A phenylalanine on a β-strand gave this site its most distinctive feature, an aromatic surface for a binder to close around, with several glutamates and a hydrophobic patch nearby. The target was a DUF2170 domain-containing protein from Xanthomonadales, possibly a single domain of it, and the binder was a 115-residue nanobody. All structures and binding outcomes described here were predicted by computer, and none was measured.

Target sequence: MSPLTTTALYGLLAERYRNAPIAIELFEGAEPAINLTLHDFGEMEIQVAASGSQIFVSTVLAPADQVADRNGLNDACMRLNPLNPLSNLGLIQHEGKDTYIIFGELSASSSLDEVDEEIQVLAANTLDAAESLKPFFA

Starting nanobody: EVQLVESGGGLVQAGESLRLSCAASGSISSIYSRGWYRQPPGKQREGVAAIFLFSRANYAESVKGRFAISKANAKNTVYLQMNSLRPEDTAVYYCKVYLPRTSYWGQGTQVTVSS

Predicted structure:
Amino acid sequence: MSPLTTTALYGLLAERYRNAPIAIELFEGAEPAINLTLHDFGEMEIQVAASGSQIFVSTVLAPADQVADRNGLNDACMRLNPLNPLSNLGLIQHEGKDTYIIFGELSASSSLDEVDEEIQVLAANTLDAAESLKPFFA
Amino acid sequence: EVQLVESGGGLVQAGESLRLSCAASGSISSIYSRGWYRQPPGKQREGVAAIFLFSRANYAESVKGRFAISKANAKNTVYLQMNSLRPEDTAVYYCKVYLPRTSYWGQGTQVTVSS
């Protein structure tokens, strides 16, 4: 099976989510991106893109400047990541500021069911992480 | 809670320009995604232009080269410059912003392009 491109994946997901409480848009360009808004998850945004042989799925957990105990939080994330199938906590820089994200990666040859599962699991894990990690925030 | 106020819509002739603004107010921490969406008469809402967490400005193919999204982070404001407007650009235009784990939508502003 040929690897999915972002545009091809959009077509499949848009059909699957036609009657779901999920808004989906394709934004084209040199690096096309799929944007998902999950109405049942508080309007959570999830970005999906295929690049080469991988599908990347991601969303924002929290700005780092809201974290009172950065060392404690980072230690907890590092310990949990090997135990979290399908979802990973990470730290990136966005517009000069550190930001905690949750992300997952799949083969671009994954089935639509597997991509849908990753999206749903990521959404649920993001809410669970926000609640479980609350003690580290200011 | 966050409130979005859109402005700049109106009636224009084909070939003219408009600039839409969307100011976000309320409990604003950081905006991680911002975009403009539109709903043409009798059609589903569609993406127009967006700035996402990992991406530069991306556009729907139908507006690329004519529209430009920009932002003023200090003012929590996102803009859409719409040049060379066509009758098919007629729609209600909505802004959307994404704060951690939650999106907020504006009420929409009407853009009507007459031939």
């Amino acid at each position: 099976m040929s690897p999915l491109t972002t545009t091809a994946l959009y077509g499949l997901l848009a059909e699957r989510y036609r009657n779901a409480p999920i808004a989906i848009e394709l934004f084209e360009g040199a690096e096309p991106a799929i944007n998902l808004t999950l109405h049942d998850f508080g309007e959570m945004e999830i970005q999906v893109a295929a690049s080469g042989s991988q599908i990347f799925v991601s969303t924002v957990l929290a700005p780092a400047d809201q974290v009172a105990d950065r060392n404690g939080l980072n230690d907890a994330c590092m310990r949990l990541n090997p135990l979290n199938p399908l979802s990973n906590l990470g730290l990136i820089q966005h517009e000069g500021k550190d930001t905690y994200i949750i992300f997952g990666e799949l083969s671009a040859s994954s089935s639509l069911d597997e991509v849908d599962e990753e999206i749903q699991v990521l959404a649920a894990n993001t809410l669970d992480a926000a609640e479980s990690l609350k003690p580290f925030f200011a | 809670e966050v409130q979005l106020v859109e402005s700049g819509g109106g009636l224009v002739q084909a070939g003219e320009s408009l600039r839409l603004s969307c100011a976000a107010s309320g409990s604003i921490s950081s905006i991680y995604s911002r975009g403009w969406y539109r709903q043409p008469p009798g059609k589903q809402r569609e993406g127009v232009a967006a700035i996402f967490l990992f991406s530069r400005a991306n556009y729907a193919e139908s507006v690329k080269g004519r529209f430009a999204i920009s932002k003023a982070n200090a003012k929590n404001t996102v803009y859409l410059q719409m040049n060379s407007l066509r009758p098919e650009d007629t729609a209600v235009y909505y802004c959307k912003v994404y704060l951690p784990r939650t999106s907020y939508w504006g009420q929409g502003t009407q853009v009507t392009v007459s031939s």

Residues are numbered sequentially along each chain, without an antibody numbering scheme. In the starting model, the nanobody's Y37, A50, F52 and N58 surrounded that phenylalanine, target F27. CDR1 and CDR2 lay against target V60 and H94, while CDR3 ran past target E45 toward a helix. Each trial altered the nanobody and was compared with the reference, the best design up to that point.

Trial 1 combined Y to A at position 32 with F to L at position 52, and computed binding fell sharply. In CDR1, Y32 had rested on target V60, P63, H94 and T99; in CDR2, F52 had covered target F27, A33, N35 and Q47. The variant could not be placed reliably. Removing both rings probably cost too much packing, though their shares could not be separated.

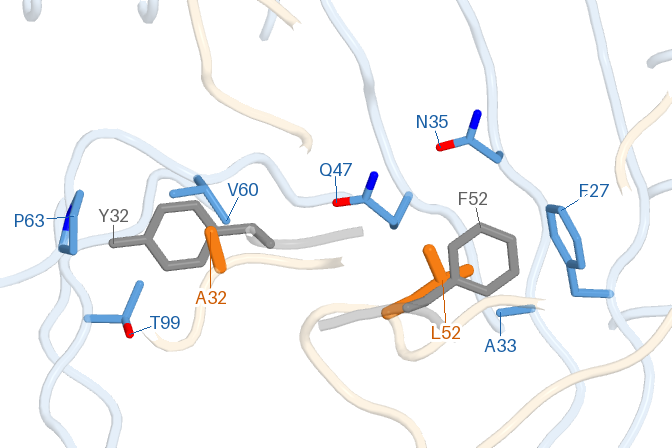
Y to A at position 32 and F to L at position 52 near target F27, V60 and P63, with old side chains gray, new ones orange and target residues blue. Only one of the repeated predictions is pictured each time, with dashes for its possible hydrogen bonds; some don't hold up in repeat predictions, and the text doesn't count them.

In trial 2, K to N at position 96 sent computed binding far down. This CDR3 lysine had formed a salt bridge with target E45 and a hydrogen bond with target T37. Asparagine is shorter and uncharged, and no dependable complex emerged, suggesting that the charge, the reach or both were needed.

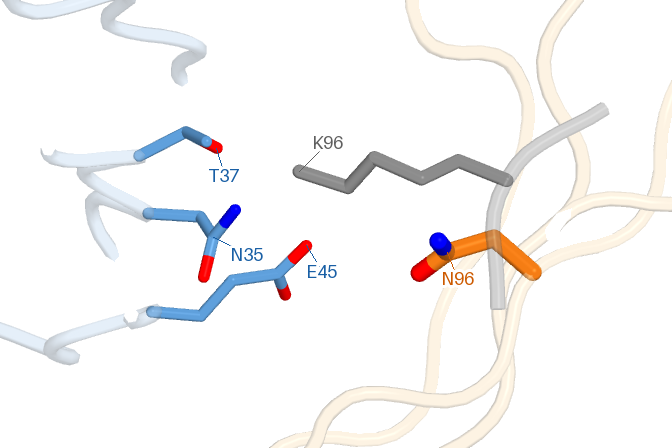
K to N at position 96, with target N35, T37 and E45.

Trial 3, R to Y at position 101, lowered computed binding. The CDR3 arginine had hydrogen-bonded to the backbone of target L61 while lying against helix residues T126 and A130. Tyrosine kept that packing and added target M44 but lost the hydrogen bond, which nonpolar contact apparently could not replace.

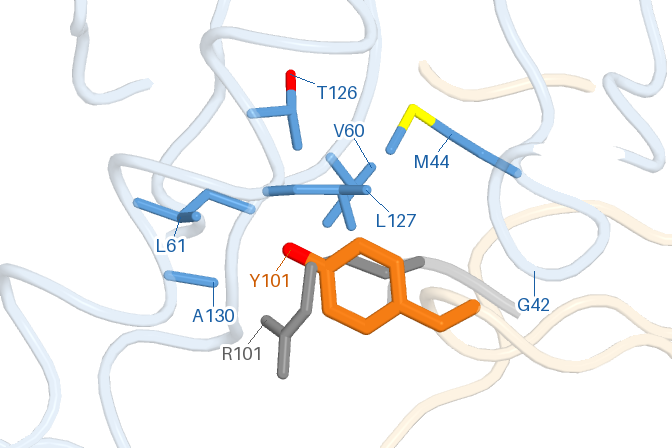
R to Y at position 101, with target M44, L61, T126 and A130.

Trial 4 paired I to L at position 31 with F to W at position 52, and computed binding dropped steeply. I31 had only grazed target H94, whereas F52 sat against target F27. The bulkier tryptophan was therefore the likelier cause, but the variant had no trustworthy pose in which to check.

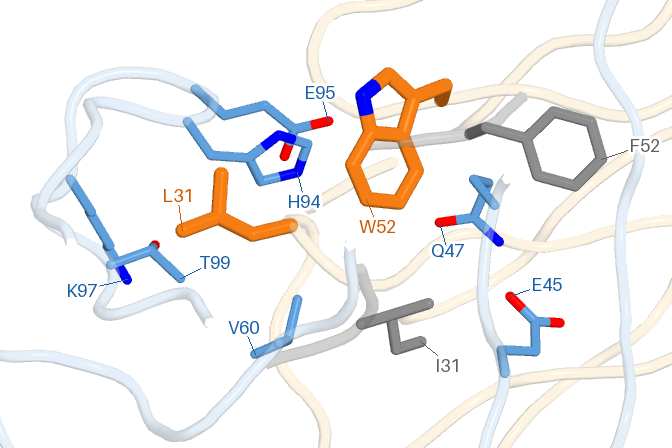
I to L at position 31 and F to W at position 52, laid onto the earlier pose, with target Q47, V60 and H94.

With Y to G at position 32 and R to W at position 34 in trial 5, computed binding again went far down. Glycine removed the ring lying on target V60 and P63, and tryptophan could not reproduce the salt bridge from R34 to target E95. Either loss might explain why no convincing complex formed.

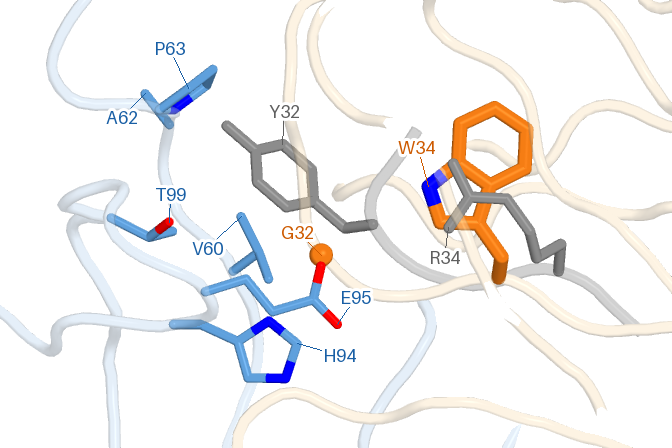
Y to G at position 32 and R to W at position 34, with target V60, P63 and E95.

Trial 6 introduced S to D at position 33 and R to G at position 34, with a large fall in computed binding. S33 had hydrogen-bonded to target E45, and R34 had paired with target E95. The pose became uncertain, plausibly because CDR1 had turned more negative beside these glutamates.

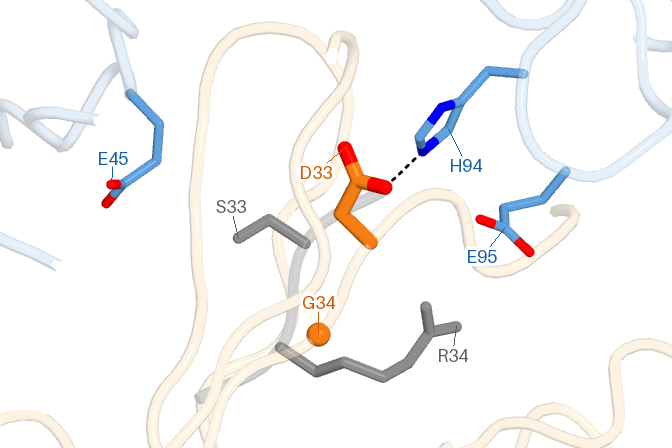
S to D at position 33 and R to G at position 34, with target E45 and E95.

In trial 7, Y to F at position 98 raised computed binding greatly, and the variant became the reference. The CDR3 tyrosine had packed against target M44 and E45 and hydrogen-bonded to the E45 backbone. Phenylalanine, lacking the hydroxyl, lay against target N35 and E45. Elsewhere, the nanobody's S29 and S30 gained hydrogen bonds to target Q66, and its Y37 gained one to target E25, while S33 lost its bond and Y32 some packing. The plain ring seemingly allowed a better fit across the interface.

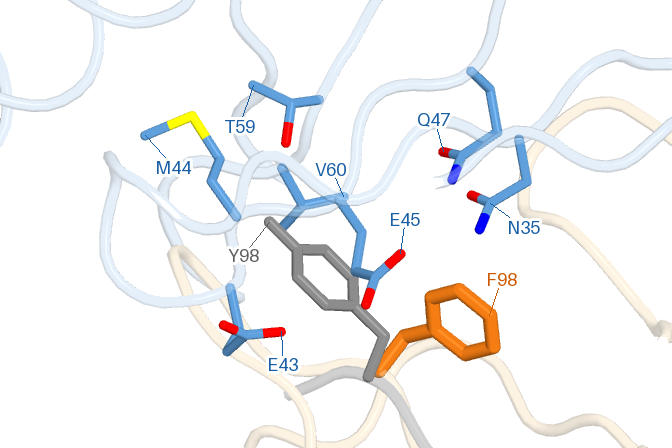
Y to F at position 98, with target N35, M44 and E45.

Trial 8 joined N to G at position 58 with R to L at position 101, and computed binding declined heavily. In the reference, N58 of CDR2 had hydrogen-bonded to the backbone of target F27, E28 and E31; glycine hardly reached that stretch. Leucine lost the bond to target L61 and only brushed the helix. The nanobody's bonds to target Q66 and T37 also disappeared. Either substitution could have contributed.

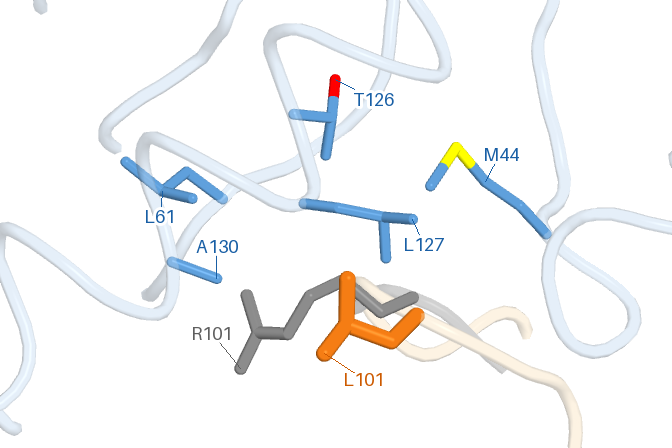
R to L at position 101, with target L61, T126, L127 and A130.

Computed binding went up in trial 9, which combined I to T at position 28 with N to G at position 58, and both were carried forward. Neither residue at position 28 made lasting contact, and G58 again gave up the asparagine's hydrogen bonds. The contacts did not explain the gain, and neither substitution could be credited alone. Since glycine was tolerated here, suspicion for trial 8 shifted to the loss of R101.

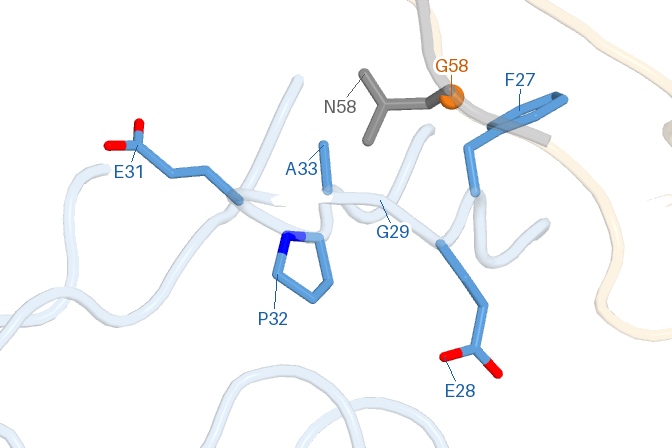
N to G at position 58, with target F27, E28 and E31.

Trial 10, P to L at position 100, brought computed binding down. The CDR3 proline had rested on target V60 and L61. Leucine kept these and added target A62, but the nanobody's S30 lost its bond to target Q66. Proline's rigidity may have mattered more than the extra contact.

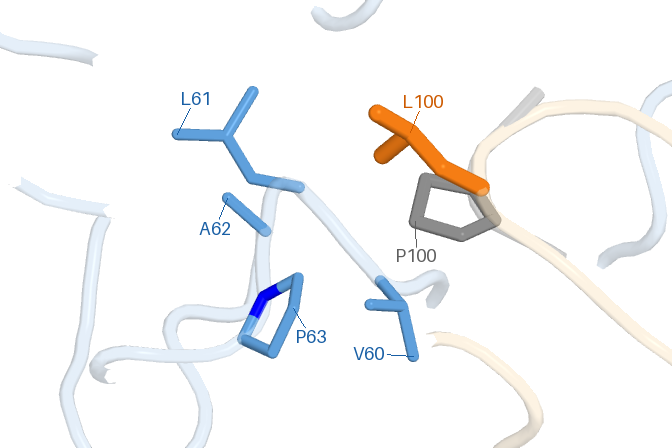
P to L at position 100, with target V60, L61 and A62.

In trial 11, S to F at position 30 and K to D at position 96 produced a steep drop in computed binding, leaving no credible pose. Phenylalanine could not keep the serine's hydrogen bond to target Q66, and aspartate put a negative charge where lysine had paired with target E45. Given trial 2, losing the lysine may have been enough.

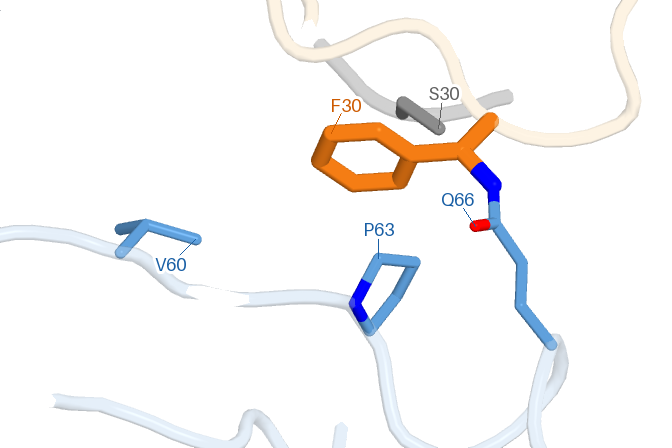
S to F at position 30, with target V60, P63 and Q66.

Trial 12 tested G to K at position 58, and computed binding went down markedly. Glycine had just skimmed target F27 and E28. The nanobody now docked differently, with K58 engaging target T37 and E45, the partners of K96 in the reference. A new salt bridge thus came with a poorer overall arrangement.

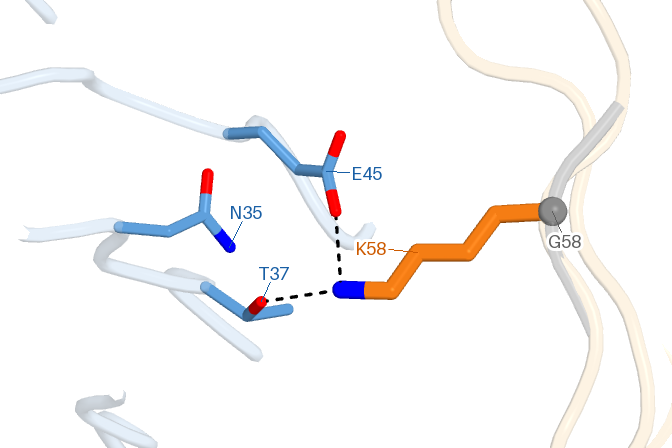
G to K at position 58, with the old binder laid onto the new pose, beside target N35, T37 and E45.

Y to K at position 32 and F to L at position 52, in trial 13, reduced computed binding. K32 still touched target V60 and bonded to its backbone, while L52 kept target F27 and Q47 but lost A33 and N35. The pose shifted, restoring the links from S33 and R34 to the target's glutamates but pulling the nanobody's Y37 off target E25 and F27. Weaker enclosure of F27 was one plausible cause.

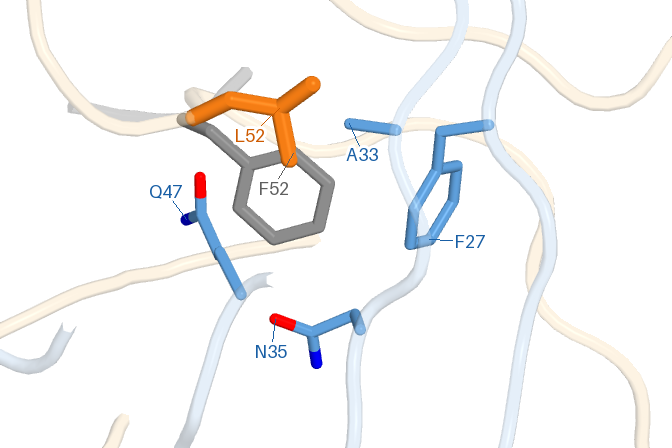
F to L at position 52, with target F27, A33, N35 and Q47.

Trial 14 changed L to D at position 53, and computed binding decreased. The CDR2 leucine had nestled against target V60, I92 and H94, with a backbone hydrogen bond to H94. Aspartate instead formed a salt bridge with target K97, and the nanobody's Y37 and F52 came off target F27. The ion pair apparently did not repay the lost hydrophobic packing.

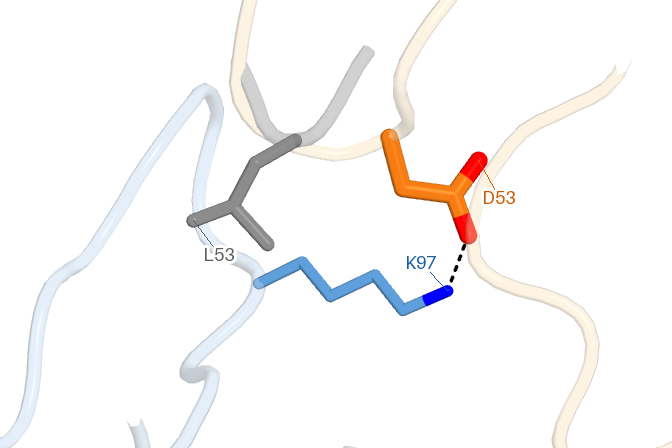
L to D at position 53, with the old binder laid onto the new pose, beside target K97.

In trial 15, R to I at position 101 cut computed binding sharply. Isoleucine lost the bond to target L61 and made only glancing contacts, around target F41 to M44 and L127. The nanobody's K71 and K96 also lost their links to target E95 and T37, respectively. With the tyrosine and leucine results, this suggested that arginine supplied both reach along the helix and a well-placed hydrogen-bond donor.

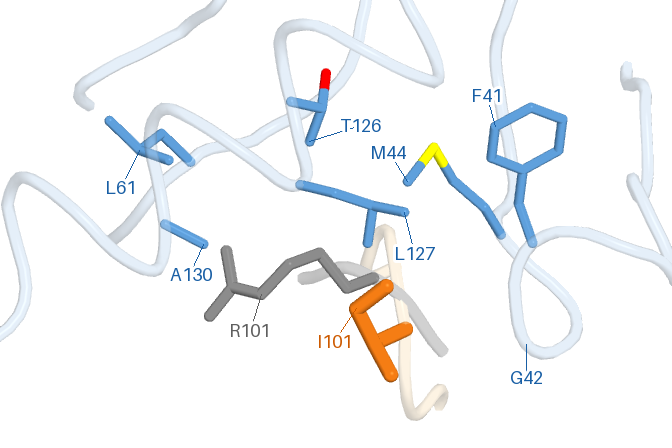
R to I at position 101, with target M44, L61, T126 and L127.

Trial 16 combined F to Y at position 52 with P to F at position 100; computed binding fell a long way, and the pose was unresolved. A hydroxyl had been added to the ring on target F27, and a bulky side chain replaced the proline on target V60 and L61. Either might have disturbed a close fit.

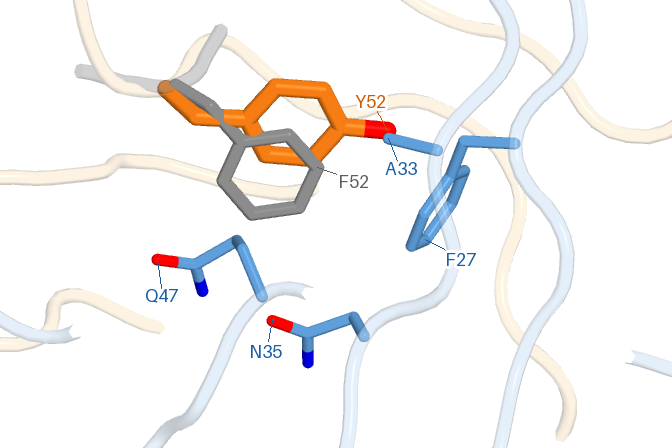
F to Y at position 52, with target F27, A33, N35 and Q47.

With A to I at position 50 and F to Y at position 98 in trial 17, computed binding went down substantially. I50 touched target F27 as alanine had, but the nanobody's Y37 lost that contact, perhaps through crowding. Y98 kept target E45 and lost N35, and the bond from K96 to target T37 vanished. The result agreed with trial 7, although the isoleucine may have shared responsibility.

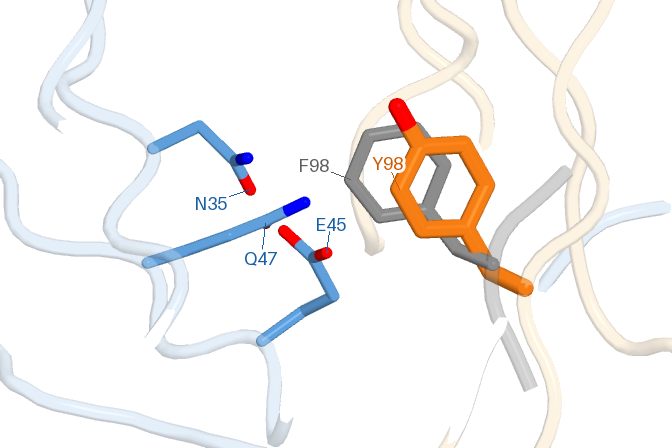
F to Y at position 98, with target N35, E45 and Q47.

The best design overall came from trial 9 and carried I to T at position 28, N to G at position 58 and Y to F at position 98. Its interface was modelled with confidence, and its computed binding was far above that of the start.

Final nanobody: EVQLVESGGGLVQAGESLRLSCAASGSTSSIYSRGWYRQPPGKQREGVAAIFLFSRAGYAESVKGRFAISKANAKNTVYLQMNSLRPEDTAVYYCKVFLPRTSYWGQGTQVTVSS

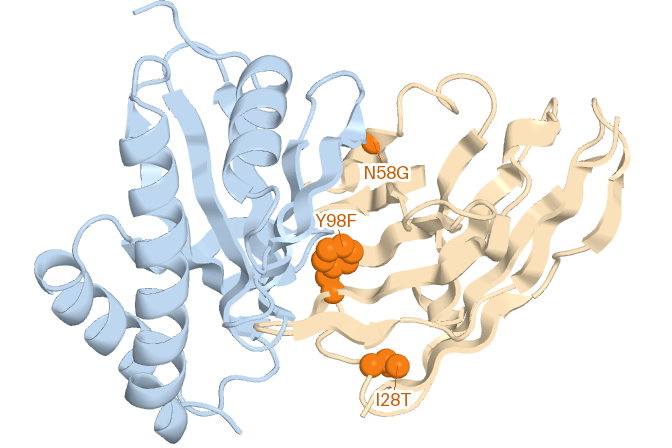
The final complex, with the target pale blue, the nanobody pale orange and side chains that differ from the start as orange spheres.

On this target, the predictions favored phenylalanine at nanobody position 98 against target N35 and E45, lysine at 96 for target E45 and T37, and arginine at 101 between the target's L61 backbone and helix. Leucine at 53 and proline at 100 suited the hydrophobic surface around target V60. Target F27 was best enclosed by the nanobody's Y37, A50 and F52, and Y32 and S30 also appeared worth keeping, although none of these was tested alone. The predictions disfavored tyrosine at 98, hydrophobic replacements for R101, loss of K96, aspartate at 53 and lysine at 58, where glycine sufficed. Added contacts and new salt bridges did not pay when they came at the cost of the existing fit.